# Reshaping a nanobody against a SnoaL-like domain protein

The target, a SnoaL-like domain protein from Burkholderiales: MQFSVNELLSRNLLAIFGERDSAARMKELETIWLPEGCFVDPDGRIVGLDAINRKVATLQARFPDFEVVERGPVDVMHGIGRLAWGFGPENNRTVVTGVDIAITRDGKLLELYAFIDR

The starting binder, a 120-residue nanobody: QLQLVESGGGLVQAGGSMRLSCAASGTLSPYVVGWHRQAPGKQRELVARISISGTSPDDSVKGRFTISRDNTKNTVYLQMNSLKVEDTAVYYCAAKHILFDPDSDANNYWGQGTQVTVSS

Predicted complex (target, then binder):
Amino acid sequence: MQFSVNELLSRNLLAIFGERDSAARMKELETIWLPEGCFVDPDGRIVGLDAINRKVATLQARFPDFEVVERGPVDVMHGIGRLAWGFGPENNRTVVTGVDIAITRDGKLLELYAFIDR
Amino acid sequence: QLQLVESGGGLVQAGGSMRLSCAASGTLSPYVVGWHRQAPGKQRELVARISISGTSPDDSVKGRFTISRDNTKNTVYLQMNSLKVEDTAVYYCAAKHILFDPDSDANNYWGQGTQVTVSS
């Protein structure tokens, strides 16, 4: 199944980075990511869906009361998407802000770059 | 760029108290802020950390030092009590974004340091 770039960015943020159940998160990764996909943030580059799932689990364990929110629409440029986001506790969902830039192929995520606002 | 400026250091007698301040050029909400110190001839060591998620345990100063923050002033404080000659060091404020690896020394913003001298 192929997804729009808009769907891919939104689902990755809300249903993967926002999903605390590891098995549900892995099912979504398998649905919207290419198996060779990679995730890059300031800590480094990781490759593969199992590695991404573990990365998200580690982040979520550090922030048990934080949730993600979208901050505006997905911007699409051909197969590339951009989505601004927030991450924080209930009283301030924008303690952390950043931007995801994704490269897609065949209606799935191939690469995602998370830029953290400093 | 986040900029950090330490203040409050100086000369103090053993047994005394002192409060250090770390003023930031912007919001500290997304940062873990730590106080570090470096005594002559020693490696720099972490003293205490604070973030929006709470405080980390005091490491080397066991109940004598307390870290706190005032978000309205973008300032983090280190209250140092029962000072000992061994606490003599340059004290540095450091800030690291909370999403970054907490166990790495990379990606810290550092202040210039403030000297604390404890006389016997």

All structures and outcomes here are a model's predictions, unverified by experiment. Residues are numbered sequentially along each chain, not by an antibody scheme.

The site combines hydrophobic target residues from strands (V96, I116) and loops (P42, F63, F66, V95) with charged ones, including D43, R118 and the helical R62. The binder meets it mainly through CDR3 residues 97–102, with help from I52 in CDR2. Each variant is built on the best design so far, the incumbent, and compared with it.

## P30F, I52E and L99M

Binder P30, in CDR1, grazes target V95 and V96. I52 rests on target F66 and V95, and L99 on target F63, F87, V96 and I116. The model estimates that the replacements diminish binding. No reliable pose emerges. A glutamate beside hydrophobic residues may be costly, but its effect is not isolated.

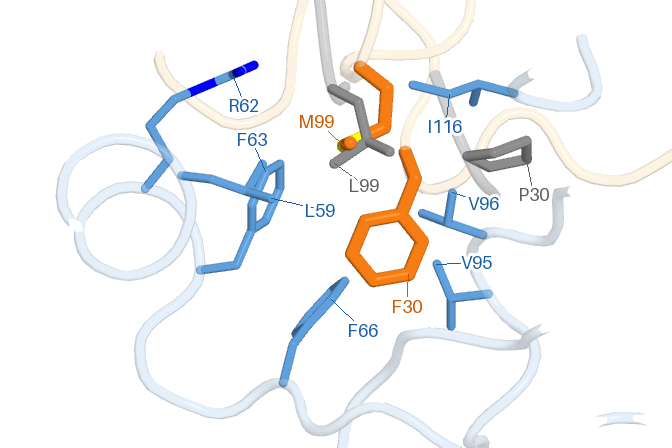
L99M and P30F near target F63, V95 and I116, with old side chains gray, new ones orange and target residues blue. These views use one predicted model apiece and draw its polar contacts as dashes; some don't hold up in repeat predictions, and the text doesn't count them.

## P30W

Here only the proline bordering target V95 and V96 changes. The predicted effect on binding is detrimental. The binder cannot be placed with confidence, perhaps because an indole is too bulky here.

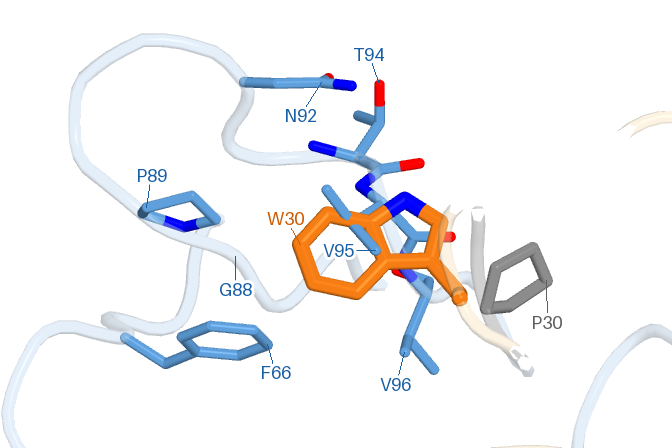
P30W, laid onto the earlier pose, near target T94, V95 and V96.

## L99Y

Tyrosine replaces the CDR3 leucine lying among target F63, F87, V96 and I116. This leaves the binder's modelled hold tighter, and the variant becomes the incumbent.

Y99 hydrogen-bonds to target D41 and lies against D41, L59 and I116, while its backbone bonds to target R62. Binder H97 gains a hydrogen bond to the target's D117 backbone and P30 settles on target V95, although D101 loses its backbone bond to target D43. Tyrosine probably suits this spot because its ring covers hydrophobic surface while its hydroxyl reaches a carboxylate.

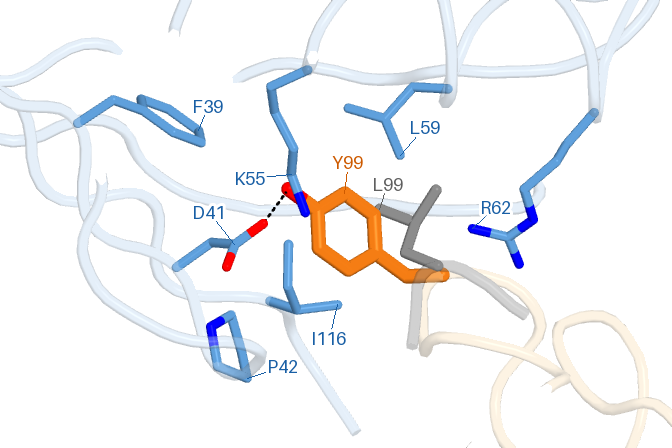
L99Y beside target D41, L59, R62 and I116.

## H97Y, F100K and N107Y

In CDR3, H97 contacts target V96, I116 and the D117 backbone. F100 lies against target P42 and R118, with a backbone bond to R62, and N107 skims target D43 and R118. Introduced together, the replacements are predicted to impair binding severely. No dependable pose results. Crowding at 97 and loss of the ring at 100 are both plausible causes.

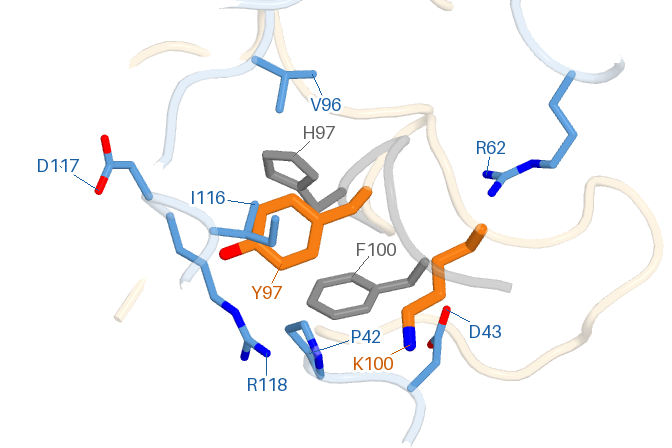
H97Y and F100K, laid onto the earlier pose, near target P42, I116 and R118.

## H97M

Methionine alone replaces the histidine bonded to the target's D117 backbone. The binder is now expected to bind far less readily. Its placement is uncertain. Methionine could cover target V96 and I116 but cannot donate a side-chain hydrogen bond, which suggests that hydrophobicity is not enough here.

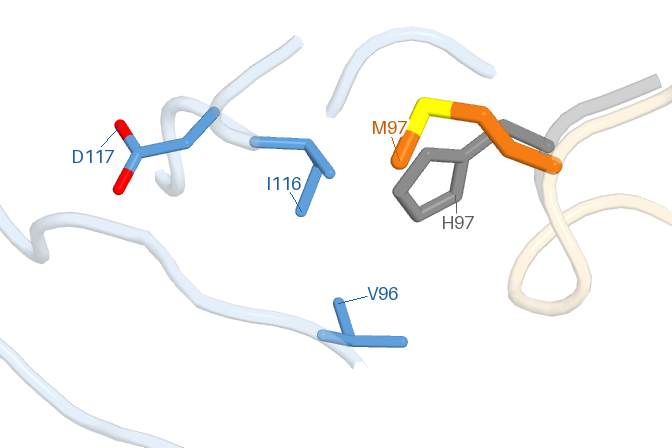
H97M beside target V96, I116 and D117.

## S29P, Y99L and F100W

Binder S29, in CDR1, brushes target N92 and V95, Y99 bonds to target D41, and F100 covers target P42 and R118. The model estimates that this combination weakens binding. L99 resumes its original hydrophobic contacts, and the bonds to target D41 and D117 disappear. Since W100 keeps the phenylalanine's contacts, losing the tyrosine seems the likeliest cause.

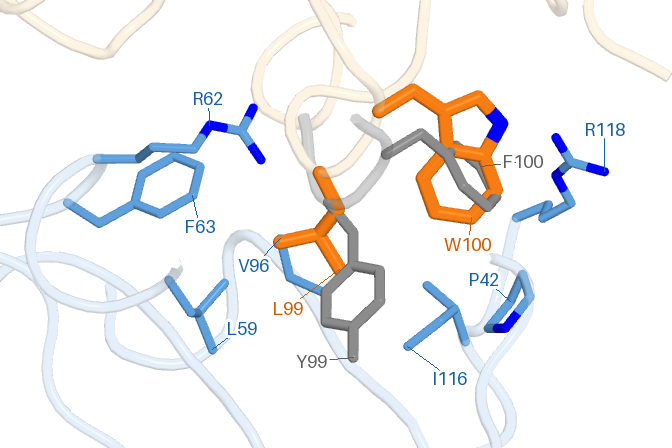
Y99L and F100W among target P42, F63, I116 and R118.

## N107D

Binder N107 makes only glancing contact with target D43 and R118. The computed effect of an aspartate is about neutral, so the incumbent stays. D107 forms a salt bridge with target R118, while binder H97 loses its packing against target I116. The ion pair may only just repay the cost of shedding water.

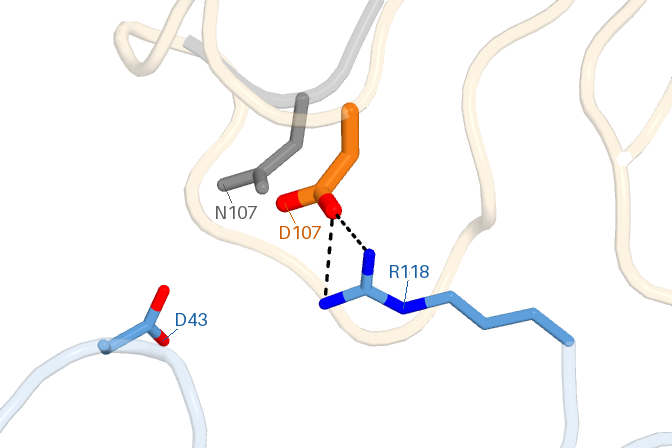
N107D beside target D43 and R118.

## H97S

A small hydroxyl side chain replaces the ring that meets target V96, I116 and D117. The predicted hold is much looser. S97 scarcely reaches target D117, losing both the packing and the hydrogen bond, and binder F100 shifts from target R118 to I116. Serine is polar but apparently too short.

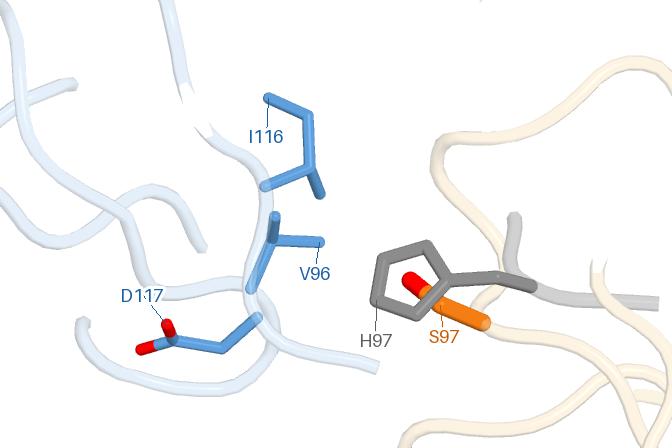
H97S beside target V96, I116 and D117.

## Y31F, I98L, F100L and D101E

Binder I98 sits against target F63, F66 and V96, with a backbone bond to R62, and F100 against target P42 and R118. Y31 in CDR1 and D101 in CDR3 graze target R118 and D43, respectively. In this binder, the replacements greatly impair predicted binding. No pose is trustworthy. The changes are chemically conservative, so shape may matter, though none can be singled out.

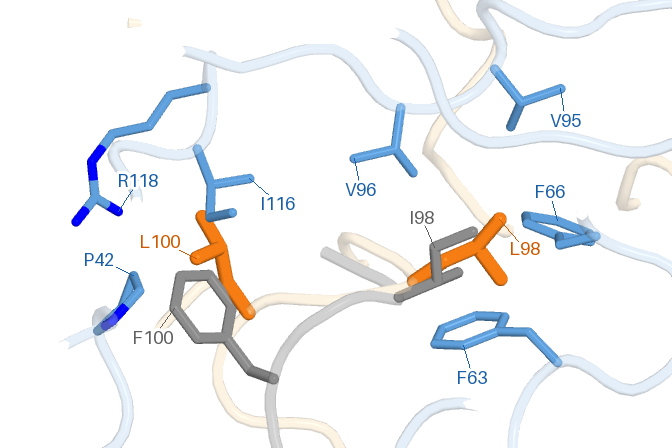
I98L and F100L among target P42, F63, F66 and R118.

## I52M, Y99F, F100W and N107Q

Binder I52 touches target V95, Y99 bonds to target D41, F100 meets target P42 and R118, and N107 is peripheral. So altered, the binder is expected to bind much less readily. The model settles on no clear pose. Removing the hydroxyl that reaches target D41 is one possible cause.

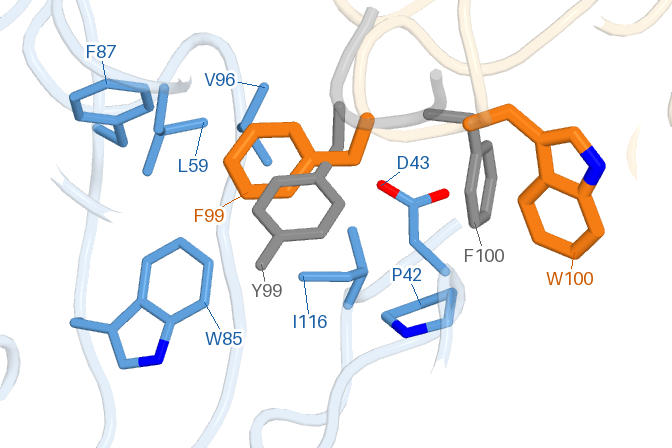
Y99F and F100W among target P42, L59, F87 and I116.

## P30N

Asparagine replaces the CDR1 proline resting on target V95. By the model's estimate, binding diminishes. N30 only brushes that valine, and binder H97 and I98 lose their packing with target I116 and F66, although Y99 gains target V96. Proline's compact shape may help seat the loops.

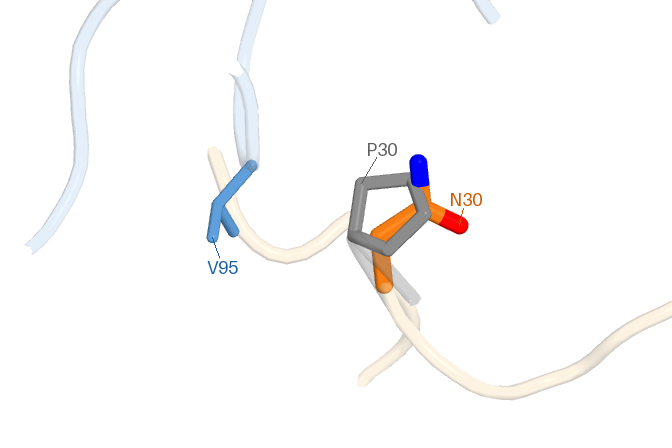
P30N beside target V95.

## S53L, H97N and D101N

Binder S53, in CDR2, has no lasting target contact. H97 meets target V96, I116 and D117, and D101 skims target D43. The predicted effect is favorable, and all three replacements are carried forward.

L53 reaches target F63, while N97 keeps the bond to the target's D117 backbone and lies against R118. Binder Y31 bonds to the target's R118 backbone, and Y99 adds target P42 and V96, though I98 releases target F66 and V96. The gain may come from new hydrophobic cover at 53, with asparagine an adequate stand-in for histidine, but the contributions are not separated.

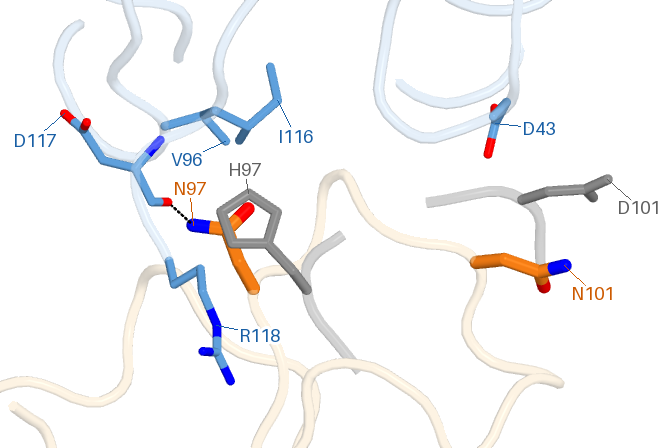
H97N and D101N near target D43, D117 and R118.

## Y99N, D103S and N107D

Binder Y99 now engages target D41, P42, L59, R62, V96 and I116. Further along CDR3, D103 makes no steady contact and N107 grazes target R118. The replacements leave the modelled hold far looser. No reliable pose is found. As N107D was about neutral earlier, suspicion falls mainly on the loss of tyrosine's reach and surface.

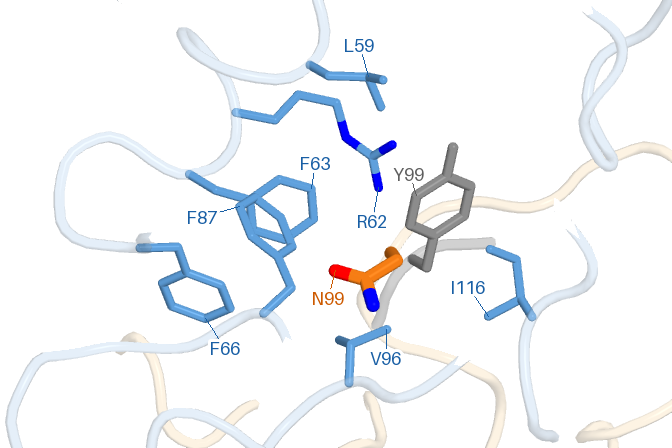
Y99N, laid onto the earlier pose, among target L59, F63, V96 and I116.

## S29D

Binder S29 lightly touches target N92 and V95. Introduced alone, aspartate is predicted to impair binding sharply. The pose is uncertain, and the serine's slight contacts do not explain so large a loss.

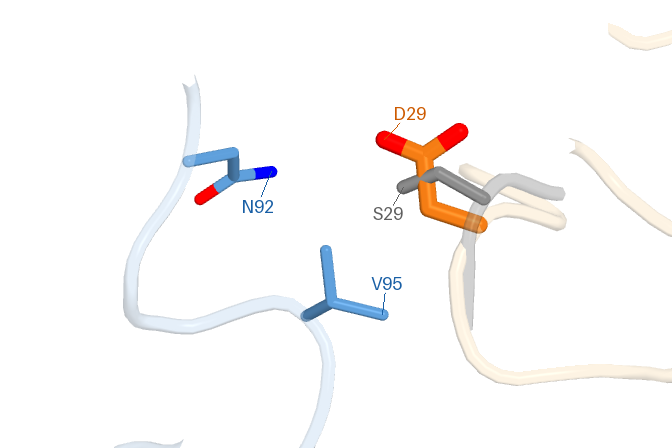
S29D, laid onto the earlier pose, beside target N92 and V95.

## L28I, S29D, P30S and N108T

In CDR1, L28 makes no steady contact, S29 borders target N92 and V95, and P30 rests on that valine. In CDR3, N108 grazes target R118. The binder is now expected to bind more readily, and this variant becomes the incumbent.

S30 stays against target V95 and adds a hydrogen bond to its backbone. The other replacements gain no contacts, and binder N97 loses its bond to target D117 and its packing with R118. S29D, so damaging alone, is tolerated here, possibly because removing the neighboring proline lets CDR1 adjust.

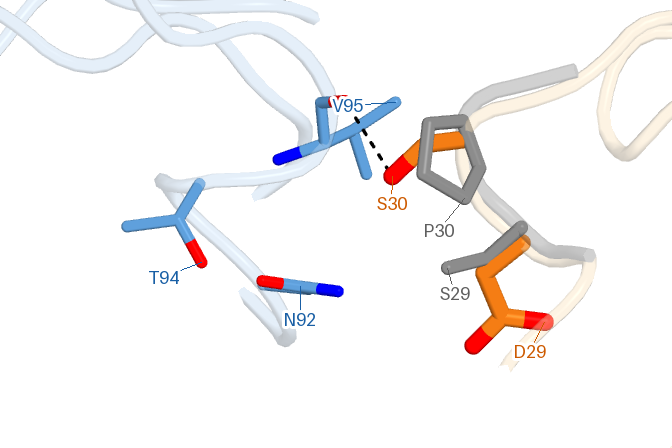
P30S and S29D beside target N92, T94 and V95.

## P57Y, N97H and Y99L

Binder P57, in CDR2, has no steady contact, N97 loosely borders target residues including V96 and D117, and Y99 bonds to target D41. The model estimates that the replacements reduce binding, so the incumbent stands.

Y57 finds no partner. CDR3 recovers much of its starting arrangement, but the bond to target D41 goes, as do the hydrogen bonds from binder S30 and Y31 and the contact of binder Y109 with target R118. This again suggests that tyrosine supports the more favorable arrangement.

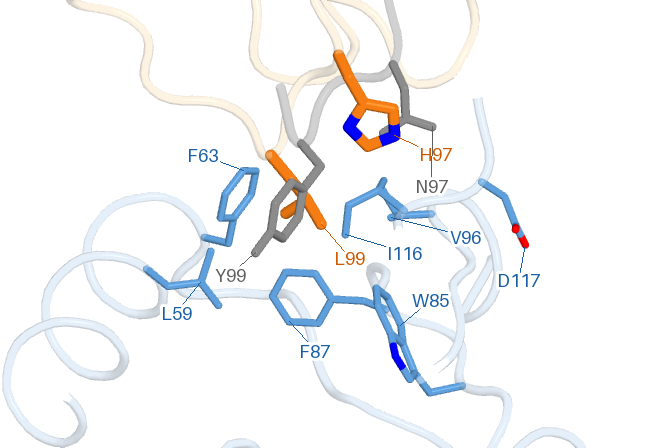
Y99L and N97H among target F63, F87, V96 and I116.

## The resulting design

The best design overall: QLQLVESGGGLVQAGGSMRLSCAASGTIDSYVVGWHRQAPGKQRELVARISILGTSPDDSVKGRFTISRDNTKNTVYLQMNSLKVEDTAVYYCAAKNIYFNPDSDANTYWGQGTQVTVSS

It carries L28I, S29D, P30S, S53L, H97N, L99Y, D101N and N108T. It is predicted to bind far better than the starting nanobody, with moderate confidence in the modelled interface.

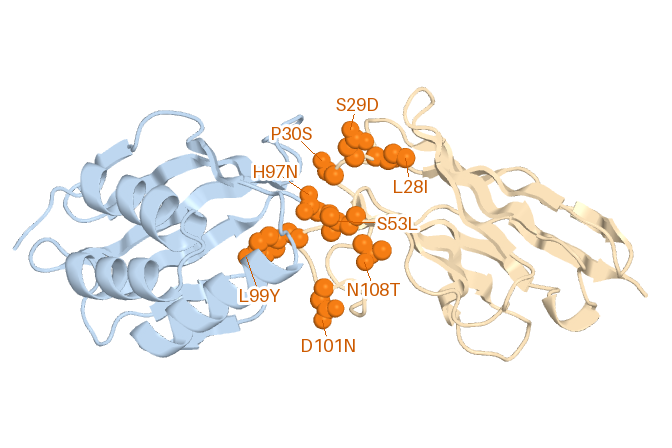
The final complex, with the target pale blue, the binder pale orange and side chains that differ from the start as orange spheres.

## What the target asks of a binder

The predictions favor a hydrophobic CDR3 core with well-placed hydrogen bonds. The best-supported choice is tyrosine at binder position 99, which reaches target D41 across nonpolar surface. Beside it, I98 covers target F63 and V95, F100 lays a ring against target P42, I116 and R118, and the loop's backbone bonds to target R62.

Around this core, the favored design has aliphatic I52 and L53 against target F66, V95 and F63, hydroxyls at 30 and 31 bonded to target backbone, and Y109 against target R118. Their individual worth is untested. Binder position 97 appears to suit a medium-sized, planar, polar side chain, either histidine or asparagine, even though its hydrogen bond does not always persist.

The predictions disfavor leucine at 99, methionine or serine at 97, large aromatics or asparagine at 30, and aspartate at 29 on its own. A peripheral salt bridge from position 107 to target R118 brings no clear predicted gain.